Fitting a nanobody to an Actinoplanes adenylate cyclase

A tryptophan, the largest of the amino acids, sits in a helix of our target, just ahead of a pair of aspartates. The target is adenylate cyclase from Actinoplanes, or possibly one domain of it, and the binder is a nanobody. Every structure and every effect on binding here is computed, not measured.

Target: MQRIEVTEDGFTLTVVEEARYSVFGNEVYPRRTSVTEQPWDDIYRIRLTKVDWWPEEPPRICLEVDLTYGEYFEVTEDAEGFGEAVAEICRQVGVPVPDWTAVPDGGLEIL

Starting nanobody: DVQLQASGGGSVQAGGSLRLSCVASQNISSFRLIGWYRQVPGSQRERVALILGGRINYAGSVEGRFTISRDNAKNSIYLQMNNLKPEDSAVYYCRAEEKSGYWGQGTQVTVSS

In silico complex, binder last:
């Protein structure tokens, strides 16, 4: 599970590994939380993209964030805080929030 | 409050150049975002060129043709626009943001074919 938060300093990506339980309901592995921070200085480009997983399901929207070192990360729309993060990115970049249903196949550039 | 005054717009033929200037009423050297946006009547405002978190970002449609720069001693932001095309015609706005965002009043750029 992912959570994304956007602040004045940049992006905070939280990955939560849920606790795992035995067949008897006892906790085998605890919930673990990993936090990655990406300052605006490291961000080269931000786009909304579509991922078409199955023909019978609607495409999923992803936030693609390219970093200056050639790295990138993607956050799917099912991440916690996705909608709020997209809105905050658009506010900080100074552009209107796009219509998610109108995202083209080549993606929609935010930054 | 910060006041921004944009200037340097005008009419030019396709292939021409213009340089936009934006003067701030106070020091903006530490501001998180400074940059240029444009708007065609009836359309939403779009990003053109930003300095955000110390990094320069251009819209794909202007990359290679436009150059953003700043002169912190003069509290000024510039946009050098080369190889102008009719689709670049718009009102251009400068913006500076620390906690709040401040907008200039805009300067018209008209590019004729």
């Amino acid at each position: 599970m992912q959570r994304i938060e956007v602040t004045e300093d940049g992006f905070t990506l939280t990955v939560v590994e849920e606790a795992r339980y035995s067949v008897f309901g006892n906790e085998v592995y605890p919930r673990r939380t990993s936090v990655t921070e990406q300052p605006w200085d490291d961000i080269y480009r931000i786009r909304l993209t579509k991922v078409d997983w199955w023909p019978e399901e609607p495409p999923r929207i992803c936030l693609e964030v390219d970093l200056t070192y050639g790295e990138y990360f993607e956050v799917t729309e099912d991440a916690e805080g996705f909608g709020e993060a997209v809105a905050e990115i658009c506010r900080q970049v100074g552009v209107p929030v796009p219509d998610w249903t109108a995202v083209p196949d080549g993606g929609l550039e935010i930054l | 409050d910060v006041q921004l005054q944009a200037s340097g717009g005008g009419s030019v033929q396709a292939g021409g150049s213009l340089r936009l200037s934006c003067v701030a009423s106070q020091n903006i050297s530490s501001f998180r975002l400074i940059g240029w946006y444009r708007q065609v009547p009836g359309s939403q405002r779009e990003r053109v060129a930003l300095i955000l978190g110390g990094r320069i970002n251009y819209a794909g449609s202007v990359e290679g043709r436009f150059t953003i720069s700043r002169d912190n001693a003069k509290n000024s932001i510039y946009l050098q626009m080369n190889n102008l095309k009719p689709e670049d015609s718009a009102v251009y706005y400068c913006r500076a943001e620390e906690k709040s965002g401040y907008w200039g009043q805009g300067t018209q750029v008209t590019v004729s074919s």

Numbering is sequential along each chain, with no antibody scheme. A script picks the mutations, all in the binder, and each mutant is compared with the baseline, the best design so far. The first baseline is the starting nanobody, which cannot be placed on the target with confidence.

1. With p.Leu33Ser in CDR1 and p.Asn57Leu in CDR2, does the nanobody hold onto the target as well as before? Prediction: no, it holds on less well. One position becomes polar and the other greasy, but neither design has a trustworthy pose, so contacts cannot explain the drop.

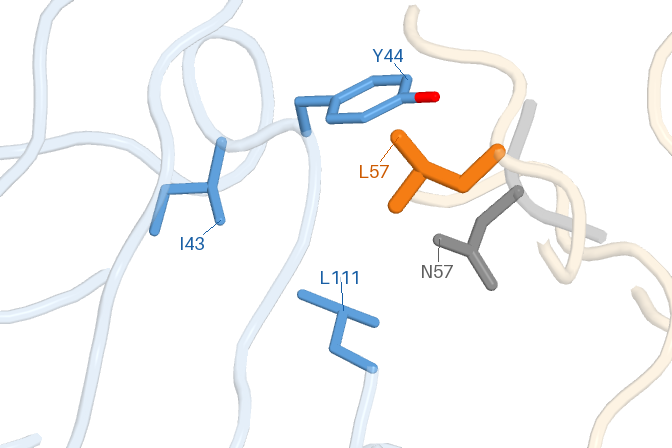
The p.Asn57Leu site near target Ile43, Tyr44 and Leu111, with the old side chain gray, the new one orange and target residues blue. The close-ups each come from a single predicted structure, whose polar contacts are dashed; the description keeps to bonds found in a majority of the models.

2. Does the mutant with p.Arg55Pro in CDR2 and p.Glu97Pro in CDR3 outperform the baseline? Prediction: no, it underperforms. Proline restricts the backbone, and each swap removes a charge. With the pose still uncertain, we cannot tell whether either matters. The starting design stays.

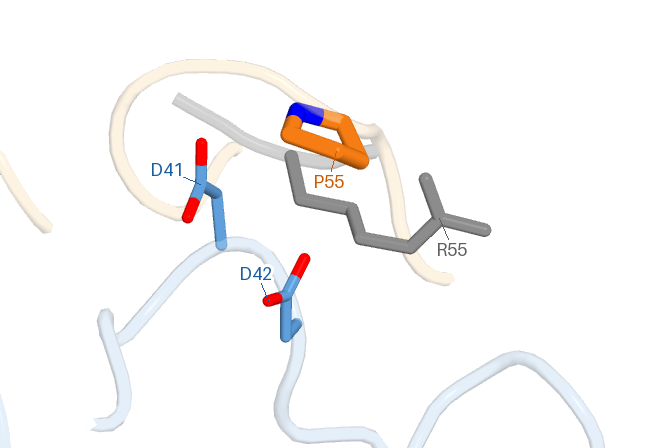
The p.Arg55Pro site near target Asp41 and Asp42, with the old binder laid onto the new pose.

3. Quick check on p.Gly53Tyr in CDR2: gain, loss or wash? Prediction: a large gain. A credible pose appears. Where glycine offered no side chain, tyrosine lies against target Glu8, Trp40 and Gln92, and hydrogen-bonds to that glutamine. A broad ring with a polar tip plausibly suits a tryptophan flanked by polar neighbors. This mutant becomes the baseline.

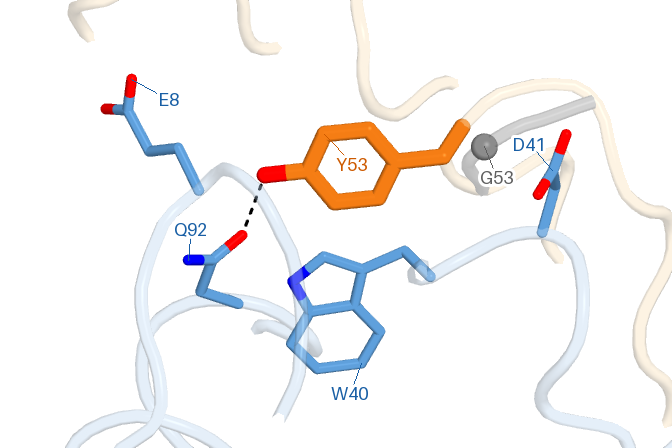
The p.Gly53Tyr site with target Glu8, Trp40, Asp41 and Gln92.

4. Is p.Tyr58Leu in CDR2 deleterious to binding? Prediction: no, it is about neutral. The tyrosine has no lasting contact with the target, and leucine only grazes target Arg45, so the position seems peripheral. Binder Tyr53 adds a hydrogen bond to the backbone of target Glu8, with no clear payoff. We keep Tyr58.

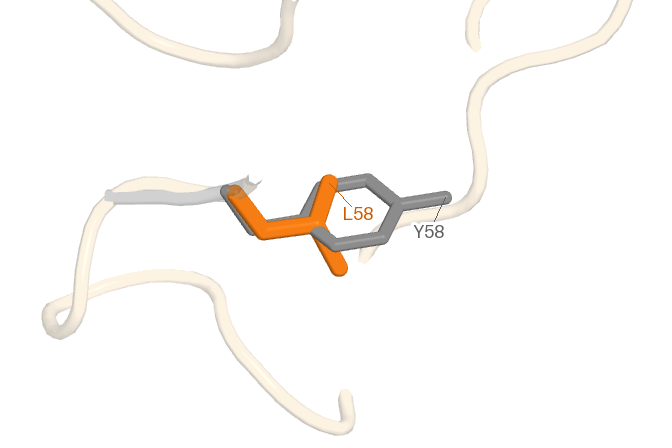
The p.Tyr58Leu site, with no target residue close enough to draw.

5. Does the nanobody keep its hold after p.Tyr53Phe and p.Arg55Ala, both in CDR2? Prediction: no, it holds on far less well. The pose becomes unreliable. Phenylalanine lacks the hydroxyl available for bonding to target Gln92, and alanine lacks the reach that lets arginine rest on target Thr68. Either could be responsible.

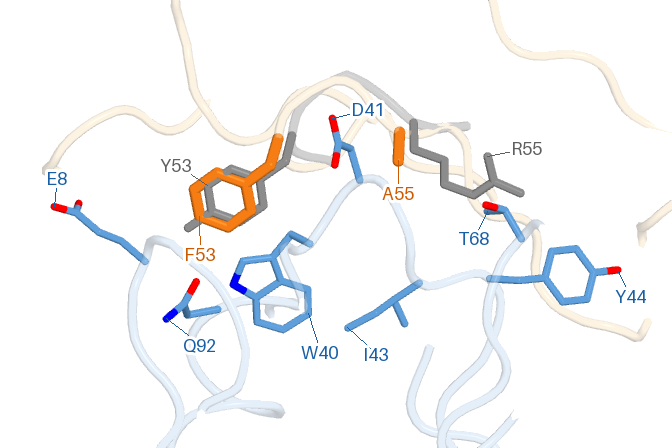
The p.Tyr53Phe and p.Arg55Ala sites, with target residues including Trp40, Thr68 and Gln92.

6. Does pairing p.Leu52Phe in CDR2 with p.Glu97Leu in CDR3 beat the baseline? Prediction: yes, it does better. Phenylalanine meets the same target residues as leucine, Trp40 and Leu111, with a broader nonpolar face. Position 97 trades a salt bridge to target Arg91 for contact with target Gln92.

Elsewhere, binder Tyr37 reaches target Val93, Tyr53 meets target Asp41, and Arg55 forms a salt bridge with that aspartate. Binder Arg32 loses some contact with target Gln92 but also escapes the like charge of target Arg91. Neither mutation can take sole credit, and both enter the new baseline.

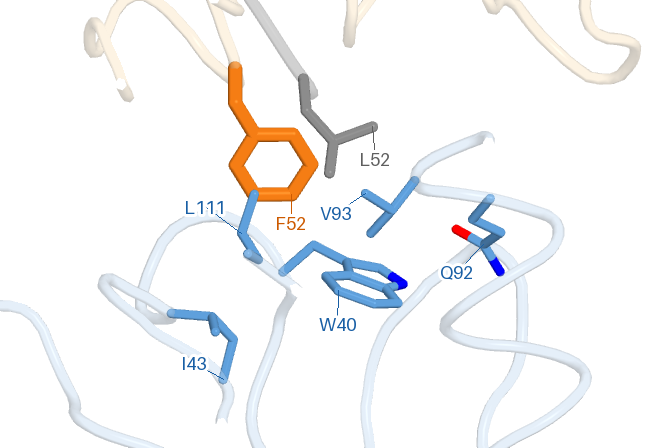
The p.Leu52Phe site with target Trp40, Ile43, Gln92, Val93 and Leu111.

7. What about p.Asn57Ser in CDR2 with p.Leu97Ile in CDR3: gain, loss or wash? Prediction: a large loss. The baseline sets Asn57 against target Leu111 and Leu97 against target Gln92, while the mutant has no dependable pose. Serine is shorter and isoleucine branches nearer the backbone, so either might spoil the fit.

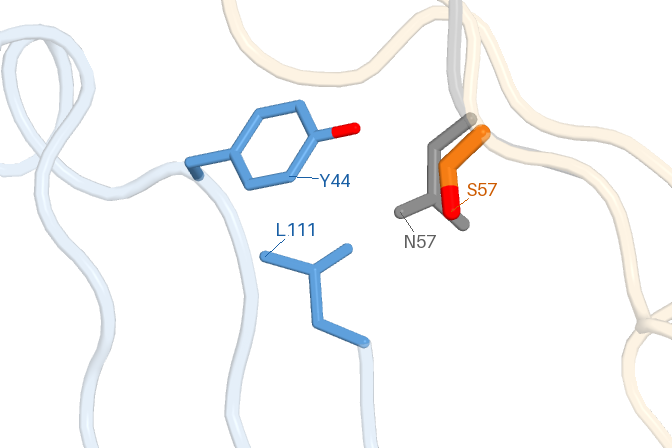
The p.Asn57Ser site near target Tyr44 and Leu111.

8. Is p.Leu33His in CDR1 harmful to binding? Prediction: yes, severely. Leucine rests against target Val93, and with histidine the nanobody can no longer be placed confidently. Since this is the only mutation, the likely lesson is that a polar ring makes a poor partner for that nonpolar valine.

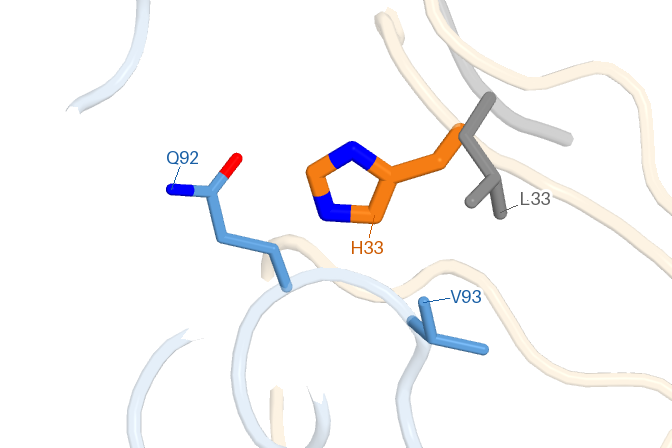
The p.Leu33His site near target Gln92 and Val93.

9. Does the p.Arg32Tyr mutant, changed in CDR1, hold on as well as the baseline? Prediction: no, far less well. Locally it looks fine: arginine hydrogen-bonds to target Gln92, and tyrosine leans on that residue and bonds to its backbone. New contacts even appear with target Glu8, Val93 and Glu109. But binder Arg55 loses its salt bridge to target Asp41 and its bond to the backbone of target Ile43, and binder Tyr37 leaves target Val93. These more distant losses may outweigh the gains.

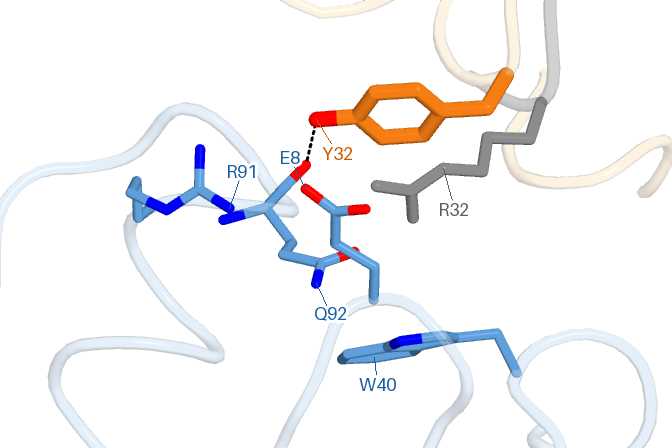
The p.Arg32Tyr site with target Glu8, Trp40, Arg91 and Gln92.

10. Can p.Tyr53His with p.Tyr58Arg, both in CDR2, outperform the baseline? Prediction: no, it falls far short. Histidine keeps tyrosine's contact with target Trp40 but not with Asp41, and position 58 gives up a faint touch on target Glu109. Binder Arg55 also loses its salt bridge, and binder Arg95 its contact with target Gly94. Position 58 tolerated leucine earlier, so the shorter ring at 53 is the likelier cause, though unproven.

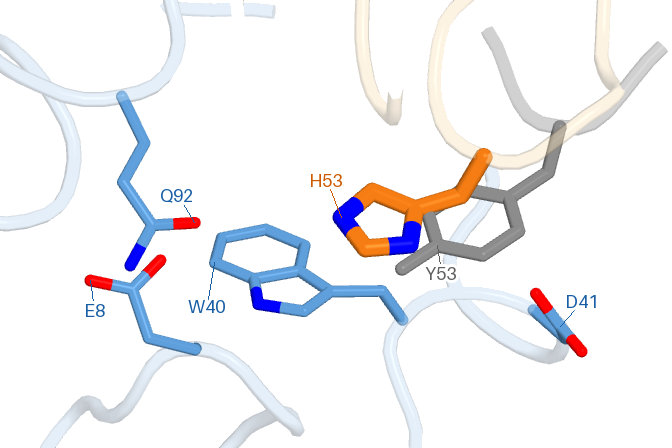
The p.Tyr53His site with target Glu8, Trp40, Asp41 and Gln92.

11. Is p.Phe52Val in CDR2 plus p.Lys99Tyr in CDR3 a gain, a loss or a wash? Prediction: a large loss. No convincing pose remains. Valine may be too small to span target Trp40 and Leu111 as phenylalanine does, while tyrosine removes a positive charge lying against the acidic target Glu8. We cannot separate the two effects.

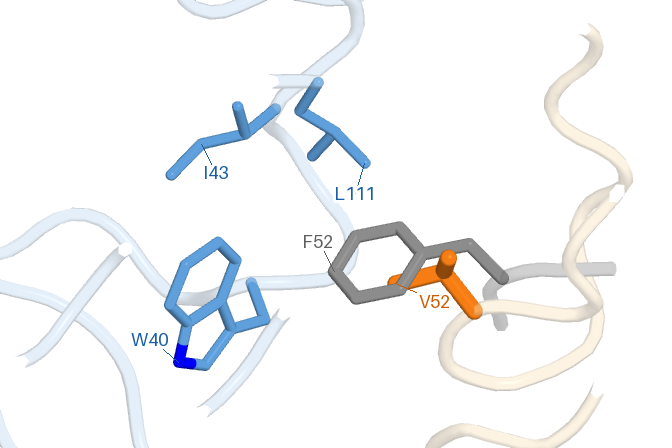
The p.Phe52Val site near target Trp40, Ile43 and Leu111.

12. Are p.Arg32Tyr and p.Leu33Val, together in CDR1, deleterious? Prediction: yes, strongly. Arginine's hydrogen bond to target Gln92 goes, and this time tyrosine finds no steady partner. Valine only brushes target Gln92 and Val93, where leucine sat against Val93. Fresh contacts form elsewhere, but binder Tyr53 leaves target Asp41 and binder Arg95 loses its bond to the backbone of target Val93. Tyr32 is already costly alone, so valine's share is unclear.

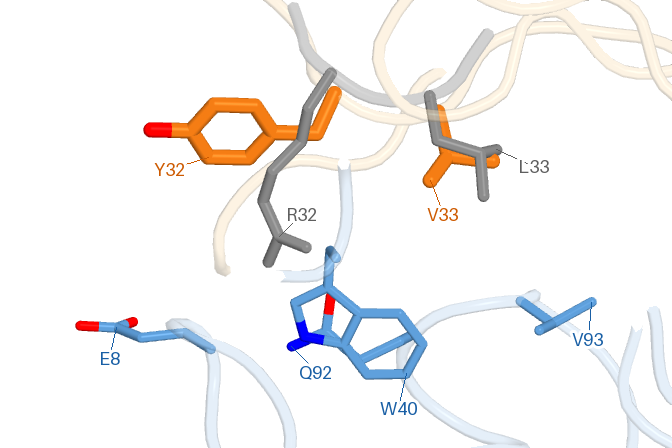
The p.Arg32Tyr and p.Leu33Val sites with target Glu8, Trp40, Gln92 and Val93.

13. Is the hold on the target as good with p.Tyr53Asn in CDR2? Prediction: no, it is far weaker. Asparagine hydrogen-bonds to the backbone of target Trp40 but gives up the ring's packing against Trp40 and Asp41. Binder Arg32 picks up contacts with target Glu8 and Trp40, while binder Leu33, Arg47 and Arg55 lose contacts with target Val93, Leu111 and Asp41, respectively. A small polar group apparently cannot replace the ring.

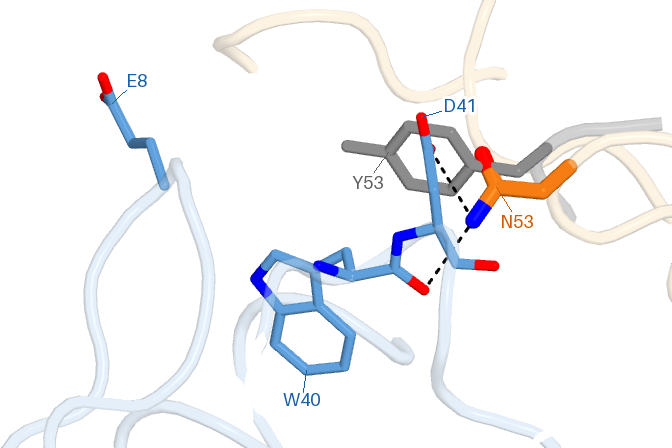
The p.Tyr53Asn site with target Glu8, Trp40 and Asp41.

14. Does p.Asn57His in CDR2 outdo the baseline? Prediction: no, it does worse. Both side chains touch target Leu111. The visible difference is in the binder's framework, where Arg47 leaves that leucine and bonds to the backbone of target Ile110. The bulkier histidine may disturb the shared packing, though the contacts offer only a thin explanation.

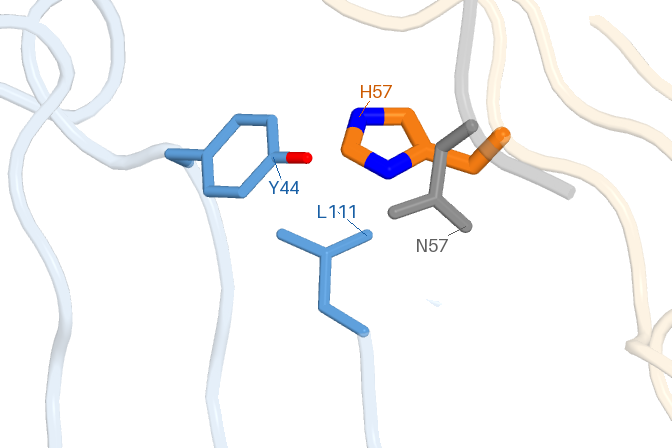
The p.Asn57His site near target Tyr44 and Leu111.

15. Gain, loss or wash for p.Tyr53Phe in CDR2 with p.Arg95Thr in CDR3? Prediction: a large loss. Phenylalanine stays on target Trp40 but misses Asp41. Arg95 hydrogen-bonds to the backbone of target Arg91, Gln92 and Val93 and lies against Gly94, whereas the short threonine makes no lasting contact. Binder Tyr37 and Leu97 also slip off target Val93 and Gln92. Both mutations remove contacts, so neither can be singled out.

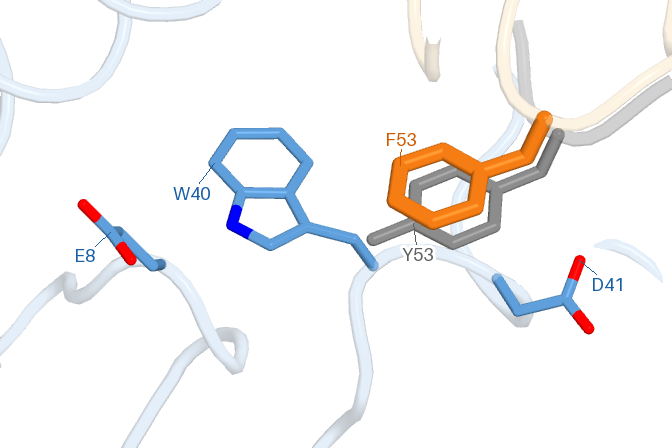
The p.Tyr53Phe site with target Glu8, Trp40 and Asp41.

16. Do p.Tyr58Glu in CDR2 and p.Arg95Glu in CDR3 hurt binding? Prediction: yes, they do. Position 58 loses its light touch on target Glu109, and Glu95 merely skims target Val93 and Gly94. Arginine can donate hydrogen bonds to backbone carbonyls, which glutamate, like threonine, seems ill suited to replace. New bonds from binder Arg32, Arg47 and Gly60 to target Glu8, Ile110 and Glu109 may soften the blow.

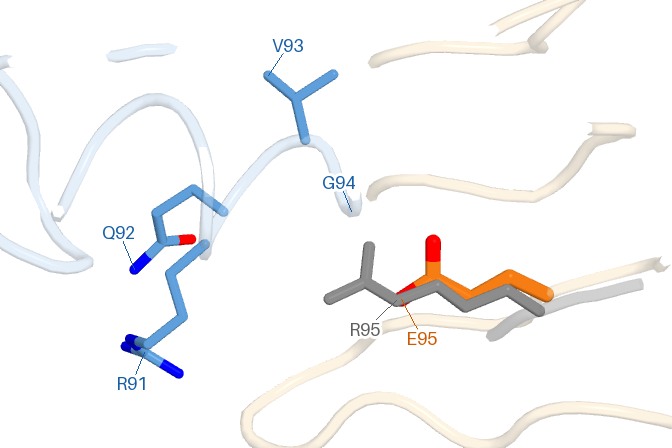
The p.Arg95Glu site with target Arg91, Gln92, Val93 and Gly94.

17. With p.Leu50Ile and p.Arg55Met in CDR2, does the nanobody still hold on as well? Prediction: no, much less well. The pose is again uncertain. Leu50 only grazes target Val93 and Leu111, whereas Arg55 salt-bridges to target Asp41, bonds to the backbone of Asp41 and Ile43, and rests on Thr68. Methionine is long but lacks the charge and hydrogen-bond donors, making it the stronger suspect of the two.

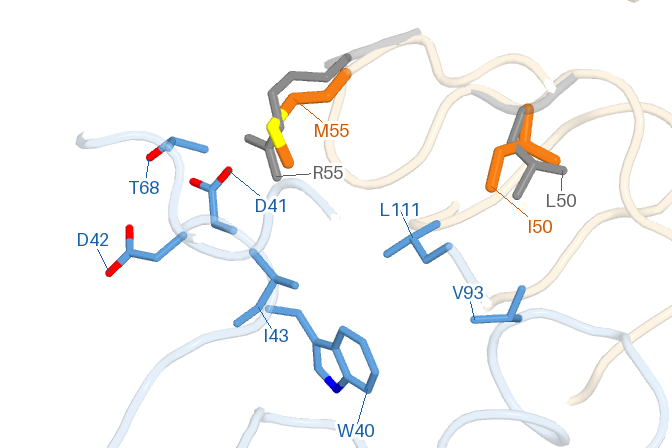
The p.Arg55Met and p.Leu50Ile sites, laid onto the earlier design's pose, with target residues including Asp41, Ile43, Val93 and Leu111.

18. Does p.Arg32Lys in CDR1 with p.Tyr53Lys in CDR2 outperform the baseline? Prediction: no, it underperforms badly. Both lysines form salt bridges with target Glu8. Lys32 drops arginine's bond to target Gln92, while Lys53 bonds to Gln92 and the Glu8 backbone and touches Trp40, but not Asp41. Binder Phe52 gains contact with target Gln92 and Val93, yet in the framework Tyr37 leaves target Val93 and Gly94, and Arg45 loses its bond to the Gly94 backbone. Exposed salt bridges may be poor compensation for the ring and those framework contacts.

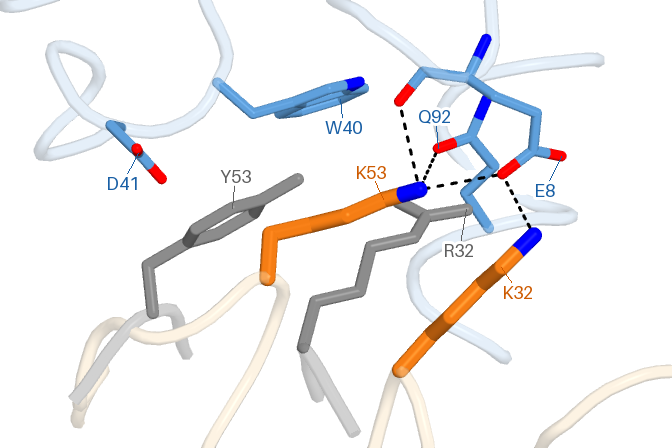
The p.Arg32Lys and p.Tyr53Lys sites with target Glu8, Trp40, Asp41 and Gln92.

The best design overall is mutant 6, carrying p.Leu52Phe, p.Gly53Tyr and p.Glu97Leu. It is predicted to bind far better than the starting nanobody, with moderate confidence in the modelled interface.

Final nanobody: DVQLQASGGGSVQAGGSLRLSCVASQNISSFRLIGWYRQVPGSQRERVALIFYGRINYAGSVEGRFTISRDNAKNSIYLQMNNLKPEDSAVYYCRALEKSGYWGQGTQVTVSS

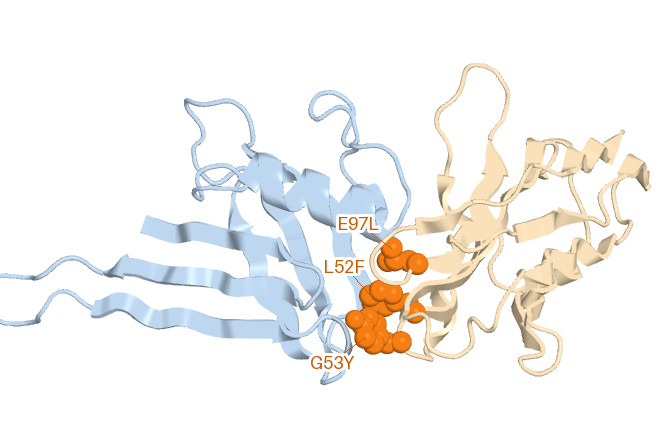
The final complex, with the target pale blue, the binder pale orange and side chains that differ from the start as orange spheres.

So what does this target want? Around its Trp40, the predictions favor aromatic side chains in CDR2. Tyrosine at binder position 53 has the clearest support, and every mutant replacing it fares far worse. Beside it, Phe52 spans target Trp40 and Leu111, although its benefit is only seen together with Leu97, which lies against target Gln92.

The predictions also favor keeping the binder's long, positive hydrogen-bond donors: Arg55 at target Asp41 and Ile43, Arg95 along the backbone of target residues 91 to 93, and Arg32 at target Gln92. The evidence for Arg55 and Arg95 comes from paired mutations. Target Val93 suits a nonpolar partner such as binder Leu33, and target Leu111 prefers asparagine to histidine at binder position 57. The framework contributes too, with Tyr37, Gln44, Arg45 and Trp103 along target residues 93 to 96, and Arg47 at target residues 109 to 111. Binder position 58 appears to have some freedom.

The changes to avoid, on these predictions, are a small polar residue at binder position 53, histidine at 33, tyrosine at 32, and any swap that buys a new hydrogen bond or salt bridge at the cost of the contacts around target Asp41 and Val93.